# Nanobody substitutions against a Polyporaceae cupin protein

The target was a cupin type-1 domain-containing protein from Polyporaceae.

Target sequence: MLTQALKQLALAAFVAFAALPTSAKDALQVTAIVGKDMKSTVECWTLDQEYMNVRGMKIQHIGDLTKATYTEMPSDKDFEQGLYTAPNLQFFVIIEGNATITFPTSDEILHVKQGLLYAATDNAATSELGHITVVRAGSRILQLPFKDGVIPEHTSIPGECGKAASQPVRDEL

Starting nanobody sequence: QVQLVESGGGLVQAGGSLRLSCAASGSIFDINRMGWYRQAPGKQRELVAAIIKKGRIYYADSVKGRFTLSRDNAKNTVYLQMNSLKPEDTAVYYCNVSKKLSYWGQGTQVTVSS

Predicted complex (target, then binder):
């Protein structure tokens, strides 16, 4: 009786903790370059498409994608792109290499890491200036535009994925 | 194909002025996507000023009130008037146009002596 009641209370408390923000969920998180208030910035997305765990394989559906491109950057020097808004709403992956994205409207720096899935949705309709990109020489890039420009359903929090929010409120004035 | 030619750099004393020019030629460019960037030794290339949508001009905070970007559409040329120059303005200045691809000039050196 008591042991069963304690297990029920512990389960209820655990379920209450499981109702915490989506960051406690195992679904794929994607760092996204987005337009917000006509400025480009970084968010962390949790995708809302089907998610499965099959014997430890974490399988995330990422939506309908079309007109994918594979790009091999020249190997002799870095590629520098000035102010640029995303011409397609897309996912992208740097298969090999890396990139750095900076923003004229903030001090944010996004270091695009090899092998991670990213999104870019800061198009001309949502961002006045876009972002600035440096791609390392010899990088290989997969770009995966969203079919019909339909952004996959997601929830988001500010900032790059994997950078824990340390302070929700500024402590000093 | 787009070609960008910068000119007007040089050595100037602090408080002085310089005017940079960037003439654009070739097919398929957009003067409303032209701007100026600079790179000091050991630093990343940074935006200085750019023409953006609807002819509006963006300035970096470090140059607001001192630098003026202008254009001559008939000559496909943008200018950067740099007044009240400071030693920290010392850099190679690059003209850029960014559309689907980014095109850069070869750069022009600006050196501000104290």
């Amino acid at each position: 009786m008591l042991t069963q009641a304690l297990k029920q209370l512990a389960l209820a408390a655990f379920v209450a903790f499981a109702a915490l923000p989506t960051s406690a969920k195992d679904a794929l998180q994607v760092t996204a370059i987005v337009g917000k208030d006509m400025k480009s910035t970084v968010e962390c997305w949790t995708l809302d498409q089907e998610y499965m765990n099959v014997r430890g394989m974490k399988i995330q559906h990422i939506g309908d994608l079309t007109k994918a491109t594979y790009t091999e950057m020249p190997s002799d020097k870095d590629f520098e792109q000035g102010l640029y808004t995303a011409p397609n709403l897309q996912f992208f992956v740097i298969i090999e290499g890396n990139a750095t994205i900076t923003f004229p409207t903030s001090d944010e720096i996004l270091h695009v890491k090899q092998g991670l899935l990213y999104a870019a949705t800061d198009n001309a309709a949502t961002s006045e200036l876009g972002h600035i990109t440096v791609v390392r020489a010899g990088s290989r890039i997969l770009q995966l535009p969203f079919k019909d420009g339909v952004i996959p359903e997601h929830t988001s929090i500010p900032g790059e994925c994997g950078k824990a929010a340390s302070q929700p409120v500024r402590d000093e004035l | 194909q787009v070609q960008l030619v910068e000119s007007g750099g040089g050595l100037v004393q602090a408080g002085g002025s310089l005017r940079l020019s960037c003439a654009a030629s070739g097919s398929i460019f957009d003067i409303n996507r032209m701007g100026w960037y600079r790179q000091a030794p050991g630093k990343q290339r940074e935006l200085v000023a750019a023409i953006i949508k609807k002819g509006r001009i963006y300035y970096a905070d470090s140059v607001k009130g001192r630098f003026t970007l202008s254009r001559d559409n008939a000559k496909n040329t943008v200018y950067l008037q740099m007044n009240s120059l400071k030693p920290e303005d010392t850099a190679v200045y690059y003209c850029n146009v960014s559309k689907k691809l980014s095109y850069w000039g070869q750069g022009t050196q600006v050196t501000v002596s104290s």

All structures and binding outcomes here were predicted by computation, and none was measured.

## The CDR1 and CDR2 side

The first mutant combined R33I in CDR1 with R56V in CDR2 (numbered sequentially along the chain), and computed binding went down sharply. Binder Arg33 had made no stable contact, while Arg56 had formed a salt bridge with target Glu128. The mutant could not be placed reliably on the target, so the loss could not be traced to either substitution. The starting design was kept.

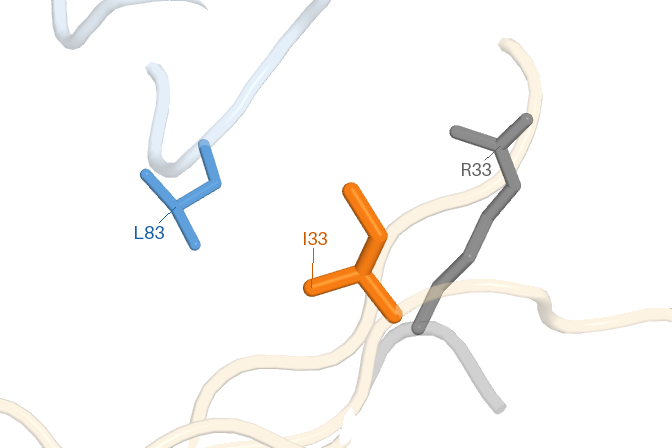
R33I near target Leu83, overlaid on the earlier pose, with the old side chain in gray, the new one in orange and the target in blue. Dashes in these pictures mark polar contacts in a single prediction; the text goes by what most predictions agree on, which may be fewer bonds.

Pairing Y58W with L101V gave a predicted loss, and both were dropped. Binder Tyr58 had rested against target Pro104 and Leu129 and hydrogen-bonded to the Pro104 backbone, whereas binder Leu101 had only grazed target Gln81. The larger indole may have fitted poorly at position 58, but the mutant's placement was too uncertain to confirm that.

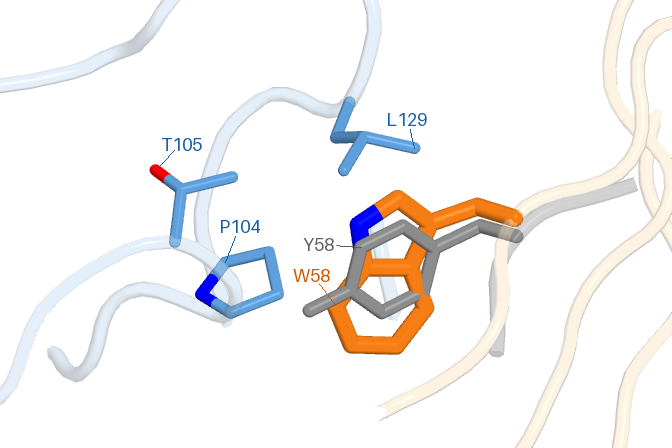
Y58W with target Pro104, Thr105 and Leu129.

## The edge of CDR3 and the Glu128 patch

With K100D alone, predicted binding was improved, and this mutant became the best design so far. Lysine and aspartate alike only brushed target Gln81 and Tyr84, so the contacts did not explain the gain. Removing a positive charge from this edge of CDR3 may have helped.

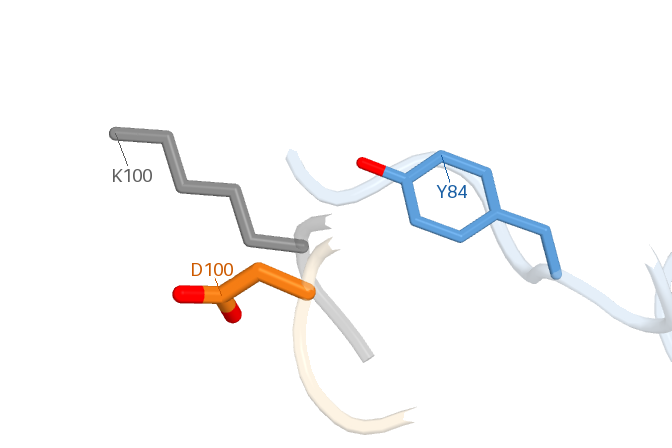
K100D beside target Tyr84.

Adding I52S and R56V made computed binding go up, and both were carried forward. Binder Ile52 had lain against target Glu128 and Leu129; the smaller Ser52 stayed against Glu128 and hydrogen-bonded to it. Val56 gave up the arginine's salt bridge but still touched Glu128, as binder Lys54 now did too. A hydroxyl beside the carboxylate plausibly made the salt bridge dispensable, although neither substitution was tested alone.

Elsewhere, binder Leu47 replaced Tyr37 against target Ile132, and binder Leu101 settled onto target Gln81. Binder Tyr58 lost its hydrogen bond to target Pro104 and its contact with Leu129.

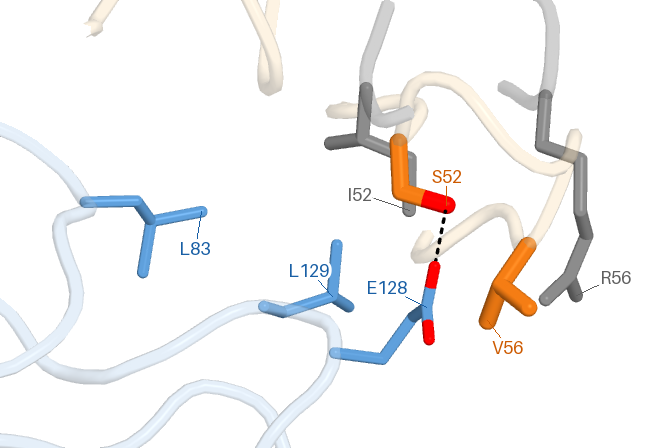
I52S and R56V with target Leu83, Glu128 and Leu129.

## CDR3 along Gln81 and Gly82, and the CDR2 contacts

L101F with S102F was predicted to be severely damaging and was discarded. Binder Leu101 had leaned on target Gln81, while Ser102 had sat against target Gly82, hydrogen-bonding to its backbone and to Gln81. No dependable bound arrangement emerged. A phenyl ring at 102 would remove the hydroxyl and could crowd this close approach to the target backbone, though Phe101 may also have contributed.

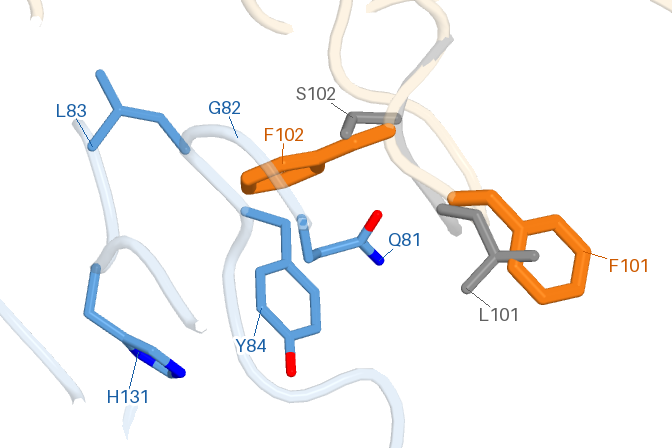
S102F and L101F overlaid on the earlier pose, with target Gln81, Gly82, Leu83, Tyr84 and His131.

A large predicted loss followed I51N and S52D, so neither was kept. Binder Ile51 had lacked any lasting target contact, but Ser52 had hydrogen-bonded to target Glu128. The mutant's position on the target was unresolved. Aspartate at 52 would probably repel the glutamate, and a polar residue at 51 could disturb the nanobody's own core.

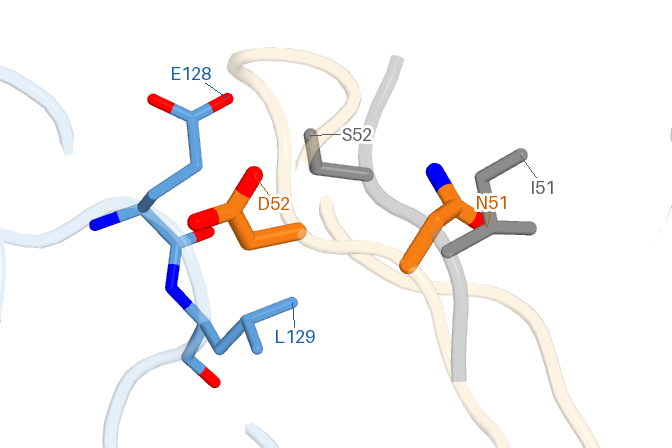
S52D and I51N overlaid on the earlier pose, with target Glu128 and Leu129.

D100Q left predicted binding essentially unchanged, and Asp100 stayed. The aspartate had skimmed target Gln81 and Tyr84, while the longer glutamine reached target Pro87. Since a neutral side chain did about as well as an acidic one, the earlier gain here probably owed more to losing lysine than to adding a negative charge.

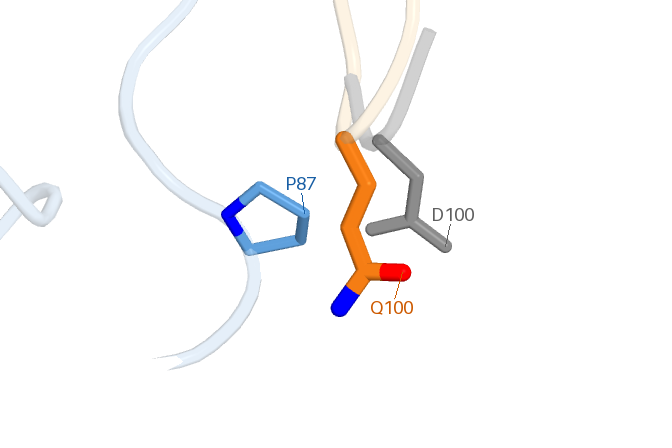
D100Q beside target Pro87.

For Y58N together with L101E, the predicted effect was strongly negative, and the pair was set aside. Binder Tyr58 had covered target Pro104, and binder Leu101 had contacted target Gln81. Making both positions more polar may have weakened this packing, but there was no trustworthy model of the new contacts.

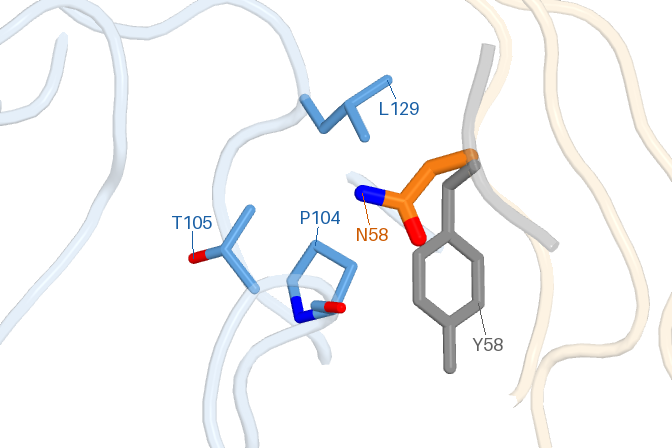
Y58N with target Pro104, Thr105 and Leu129.

The mutant carrying Y58V and S102R had greatly reduced predicted binding and was not retained. It altered both the binder ring that met target Pro104 and the serine bonded to target Gln81 and Gly82, and its binding mode was uncertain. A long, charged arginine may have been hard to accommodate in the serine's place, although the two effects were not separated.

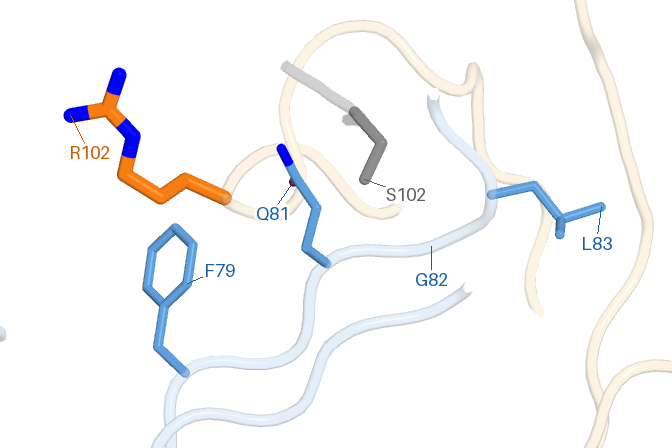
S102R overlaid on the earlier pose, with target Phe79, Gln81, Gly82 and Leu83.

When L101G was combined with S102N, computed binding went far down, and both were abandoned. Glycine removed the side chain that had met target Gln81, and asparagine replaced the compact serine next to target Gly82. No reliable complex was predicted. Extra flexibility at 101 and extra bulk at 102 could each have unsettled CDR3.

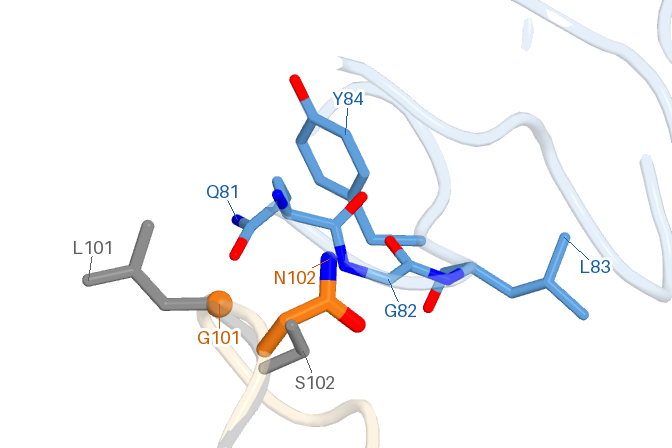
S102N and L101G overlaid on the earlier pose, with target Gln81, Gly82, Leu83 and Tyr84.

L101Y with S102N reduced predicted binding relative to the best design so far, which stayed in place. Tyr101 found no consistent partner, while Asn102 lay against target Gln81 and Gly82 and hydrogen-bonded to the backbone of Gly82 and Leu83. Binder Tyr58 regained target Leu129, but framework Trp104 lost its packing and hydrogen bond with target Glu80, which may have outweighed the new contacts. The loss was smaller than in the preceding mutant, suggesting that tyrosine suited position 101 better than glycine when Asn102 was present.

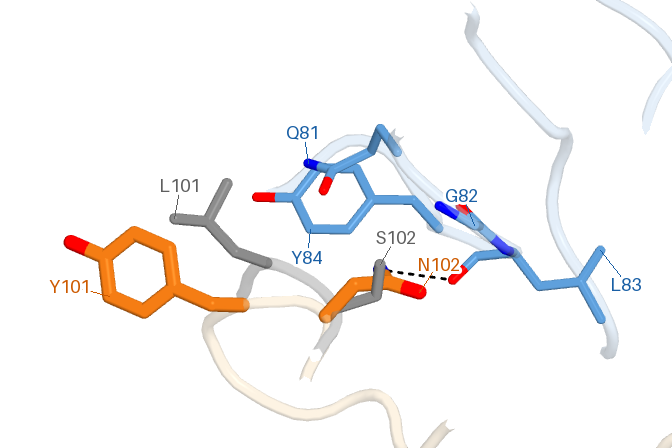
S102N and L101Y with target Gln81, Gly82, Leu83 and Tyr84.

## The tip of CDR2 and the base of CDR3

K54Y and N96R together were predicted to be highly damaging, and neither was adopted. Binder Lys54 had rested on target Glu128, and binder Asn96 had lain just within reach of target Gly82 and Leu83. The mutant could not be positioned with confidence. Losing a positive charge near the glutamate and forcing a long side chain into position 96 were both possible causes.

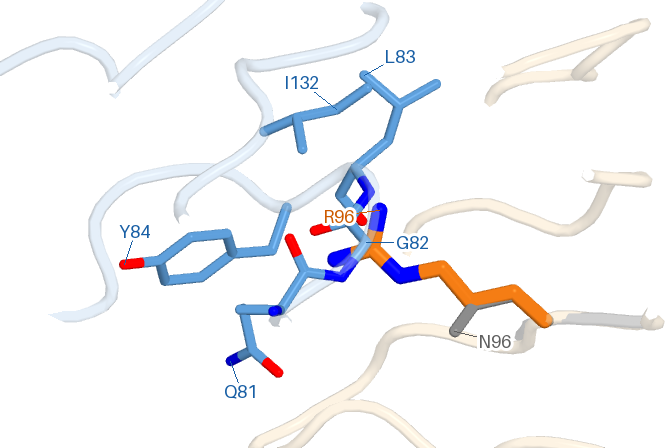
N96R overlaid on the earlier pose, with target Gln81, Gly82, Leu83, Tyr84 and Ile132.

Combining V56N with N96Y produced a steep predicted loss, and the mutant was dropped. Asn56 kept contact with target Glu128 and added a hydrogen bond to it, while Tyr96 pressed on target Leu83. Binder Arg33 also bonded to the backbone of target Ser127, and binder Tyr58 reached target Leu129. In CDR3, Leu101 left target Gln81, and Ser102 shifted its packing from target Gly82 to Gln81. The contacts did not readily explain so large a loss, though the bulky tyrosine may have displaced CDR3.

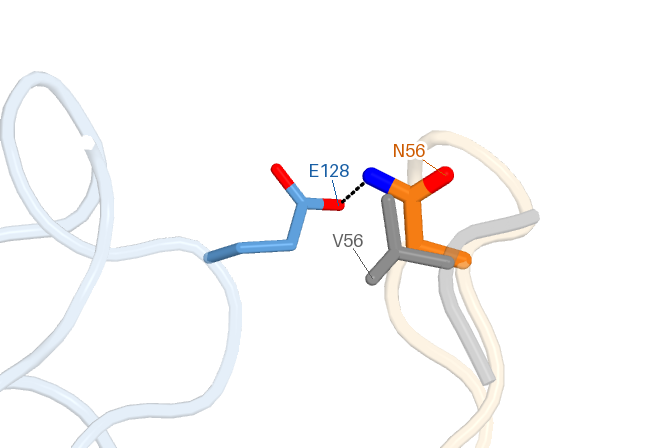
V56N beside target Glu128.

## Around Leu83, Tyr84 and Leu129

R33I with Y58V was predicted to be advantageous, and both joined the best design so far. By this stage binder Arg33 had come to lie on target Leu83, Tyr84 and Leu129, with hydrogen bonds to Thr85 and the Glu128 backbone. Ile33 kept that packing without the bonds. Val58 touched both target Pro104 and Leu129, where the tyrosine had reached only Pro104. Binder Ser98 gained contact with target Tyr84, while binder Leu47 and Leu101 lost target Ile132 and Gln81, respectively.

Compact, branched side chains plausibly suited this largely nonpolar patch. Each substitution had earlier been part of a large predicted loss, so those paired results had been poor guides to the individual residues.

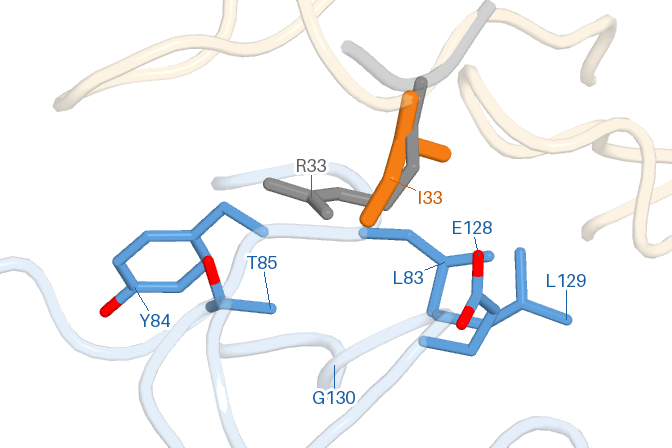
R33I with target Leu83, Tyr84, Thr85, Glu128, Leu129 and Gly130.

I57M was predicted to be tolerated, with no clear change, and Ile57 was retained. Either side chain made only glancing contact with target Leu129, consistent with a position that contributed little to the interface.

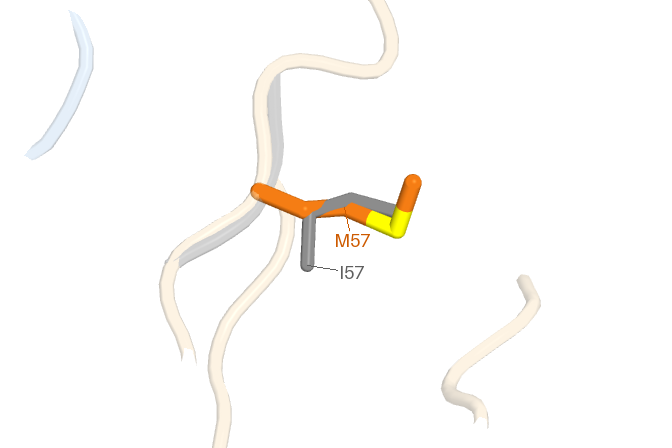
I57M, with no target residue close enough to be drawn.

After S52Y and S98P were introduced, computed binding went down heavily, and both were rejected. Binder Ser52 had hydrogen-bonded to target Glu128, while binder Ser98 had bonded to the backbone of target Leu83 and touched Tyr84. The mutant had no well-defined placement. Tyrosine may have been too large at 52, and proline, which cannot donate a hydrogen bond, may also have distorted CDR3.

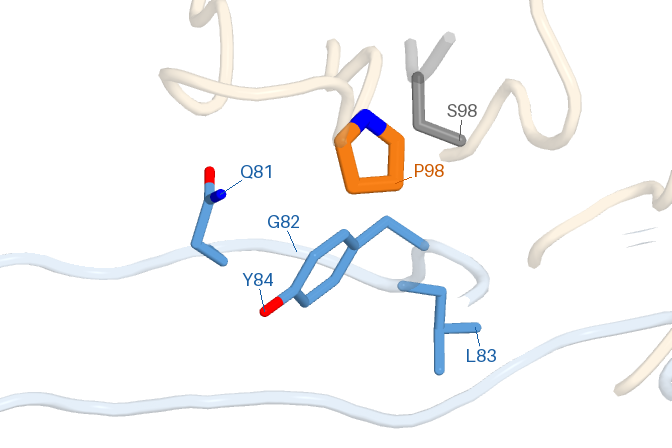
S98P overlaid on the earlier pose, with target Gln81, Gly82, Leu83 and Tyr84.

The predicted effect of N32L was about neutral, so Asn32 remained. The asparagine had lightly touched target Thr85, Ala124 and Glu128, and leucine grazed only Thr85 and Ala124. Binder Leu47 picked up contact with target Pro104, without evident benefit. Position 32 seemed too peripheral for added hydrophobicity to matter.

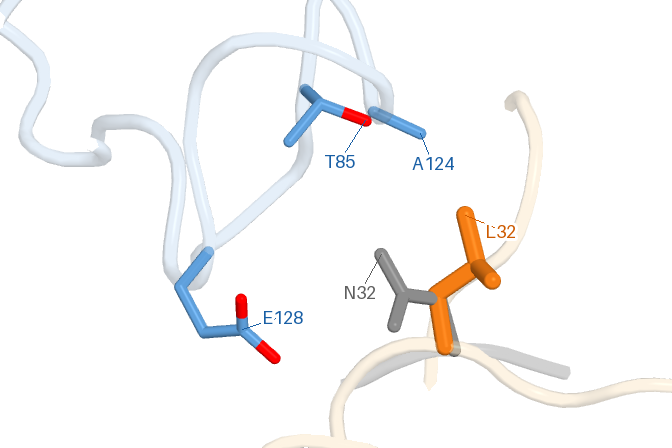
N32L with target Thr85, Ala124 and Glu128.

## The whole interface

The best design overall carried R33I, I52S, R56V, Y58V and K100D. Its predicted binding was greatly improved over the start, and its interface was modelled with confidence.

Final sequence: QVQLVESGGGLVQAGGSLRLSCAASGSIFDINIMGWYRQAPGKQRELVAAISKKGVIVYADSVKGRFTLSRDNAKNTVYLQMNSLKPEDTAVYYCNVSKDLSYWGQGTQVTVSS

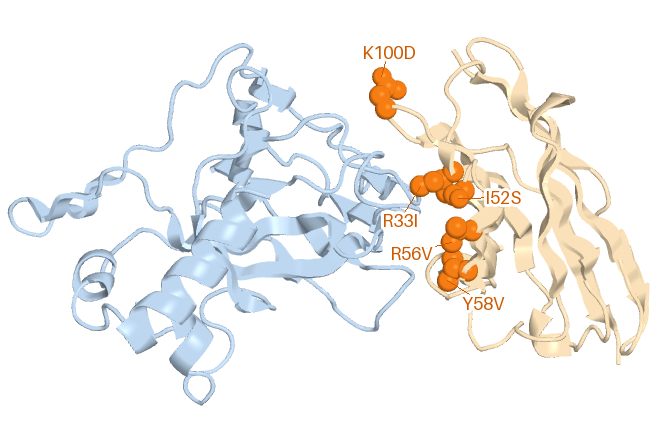
The whole final complex, with the target in pale blue, the binder in pale orange and the side chains that differ from the start as orange spheres.

The predictions favored a binder that hydrogen-bonded to the target backbone from Glu80 to Leu83. The small CDR3 residues Ser98 and Ser102 did this alongside framework Tyr37 and Trp104, while framework Arg45 formed a salt bridge with target Glu80 and Leu47 covered target Leu83. Those framework positions were never varied, so their importance was inferred from contacts alone.

Against target Leu83, Tyr84, Pro104 and Leu129, the favored combination was branched and hydrophobic, with binder Ile33 and Val58. Target Glu128 was best served by a small hydrogen-bond donor, binder Ser52, flanked by Lys54 and Val56. At binder position 100, which lay against target Pro87 in the final model, aspartate or glutamine was preferred to lysine. Positions 32 and 57 tolerated the substitutions tried.

The predictions disfavored mutants with larger residues at binder position 96 or 102, aspartate or tyrosine at 52, proline at 98, tryptophan or asparagine at 58, or a replacement for Leu101. All of these came with a second substitution, so the evidence counted against the combinations more firmly than against any single residue.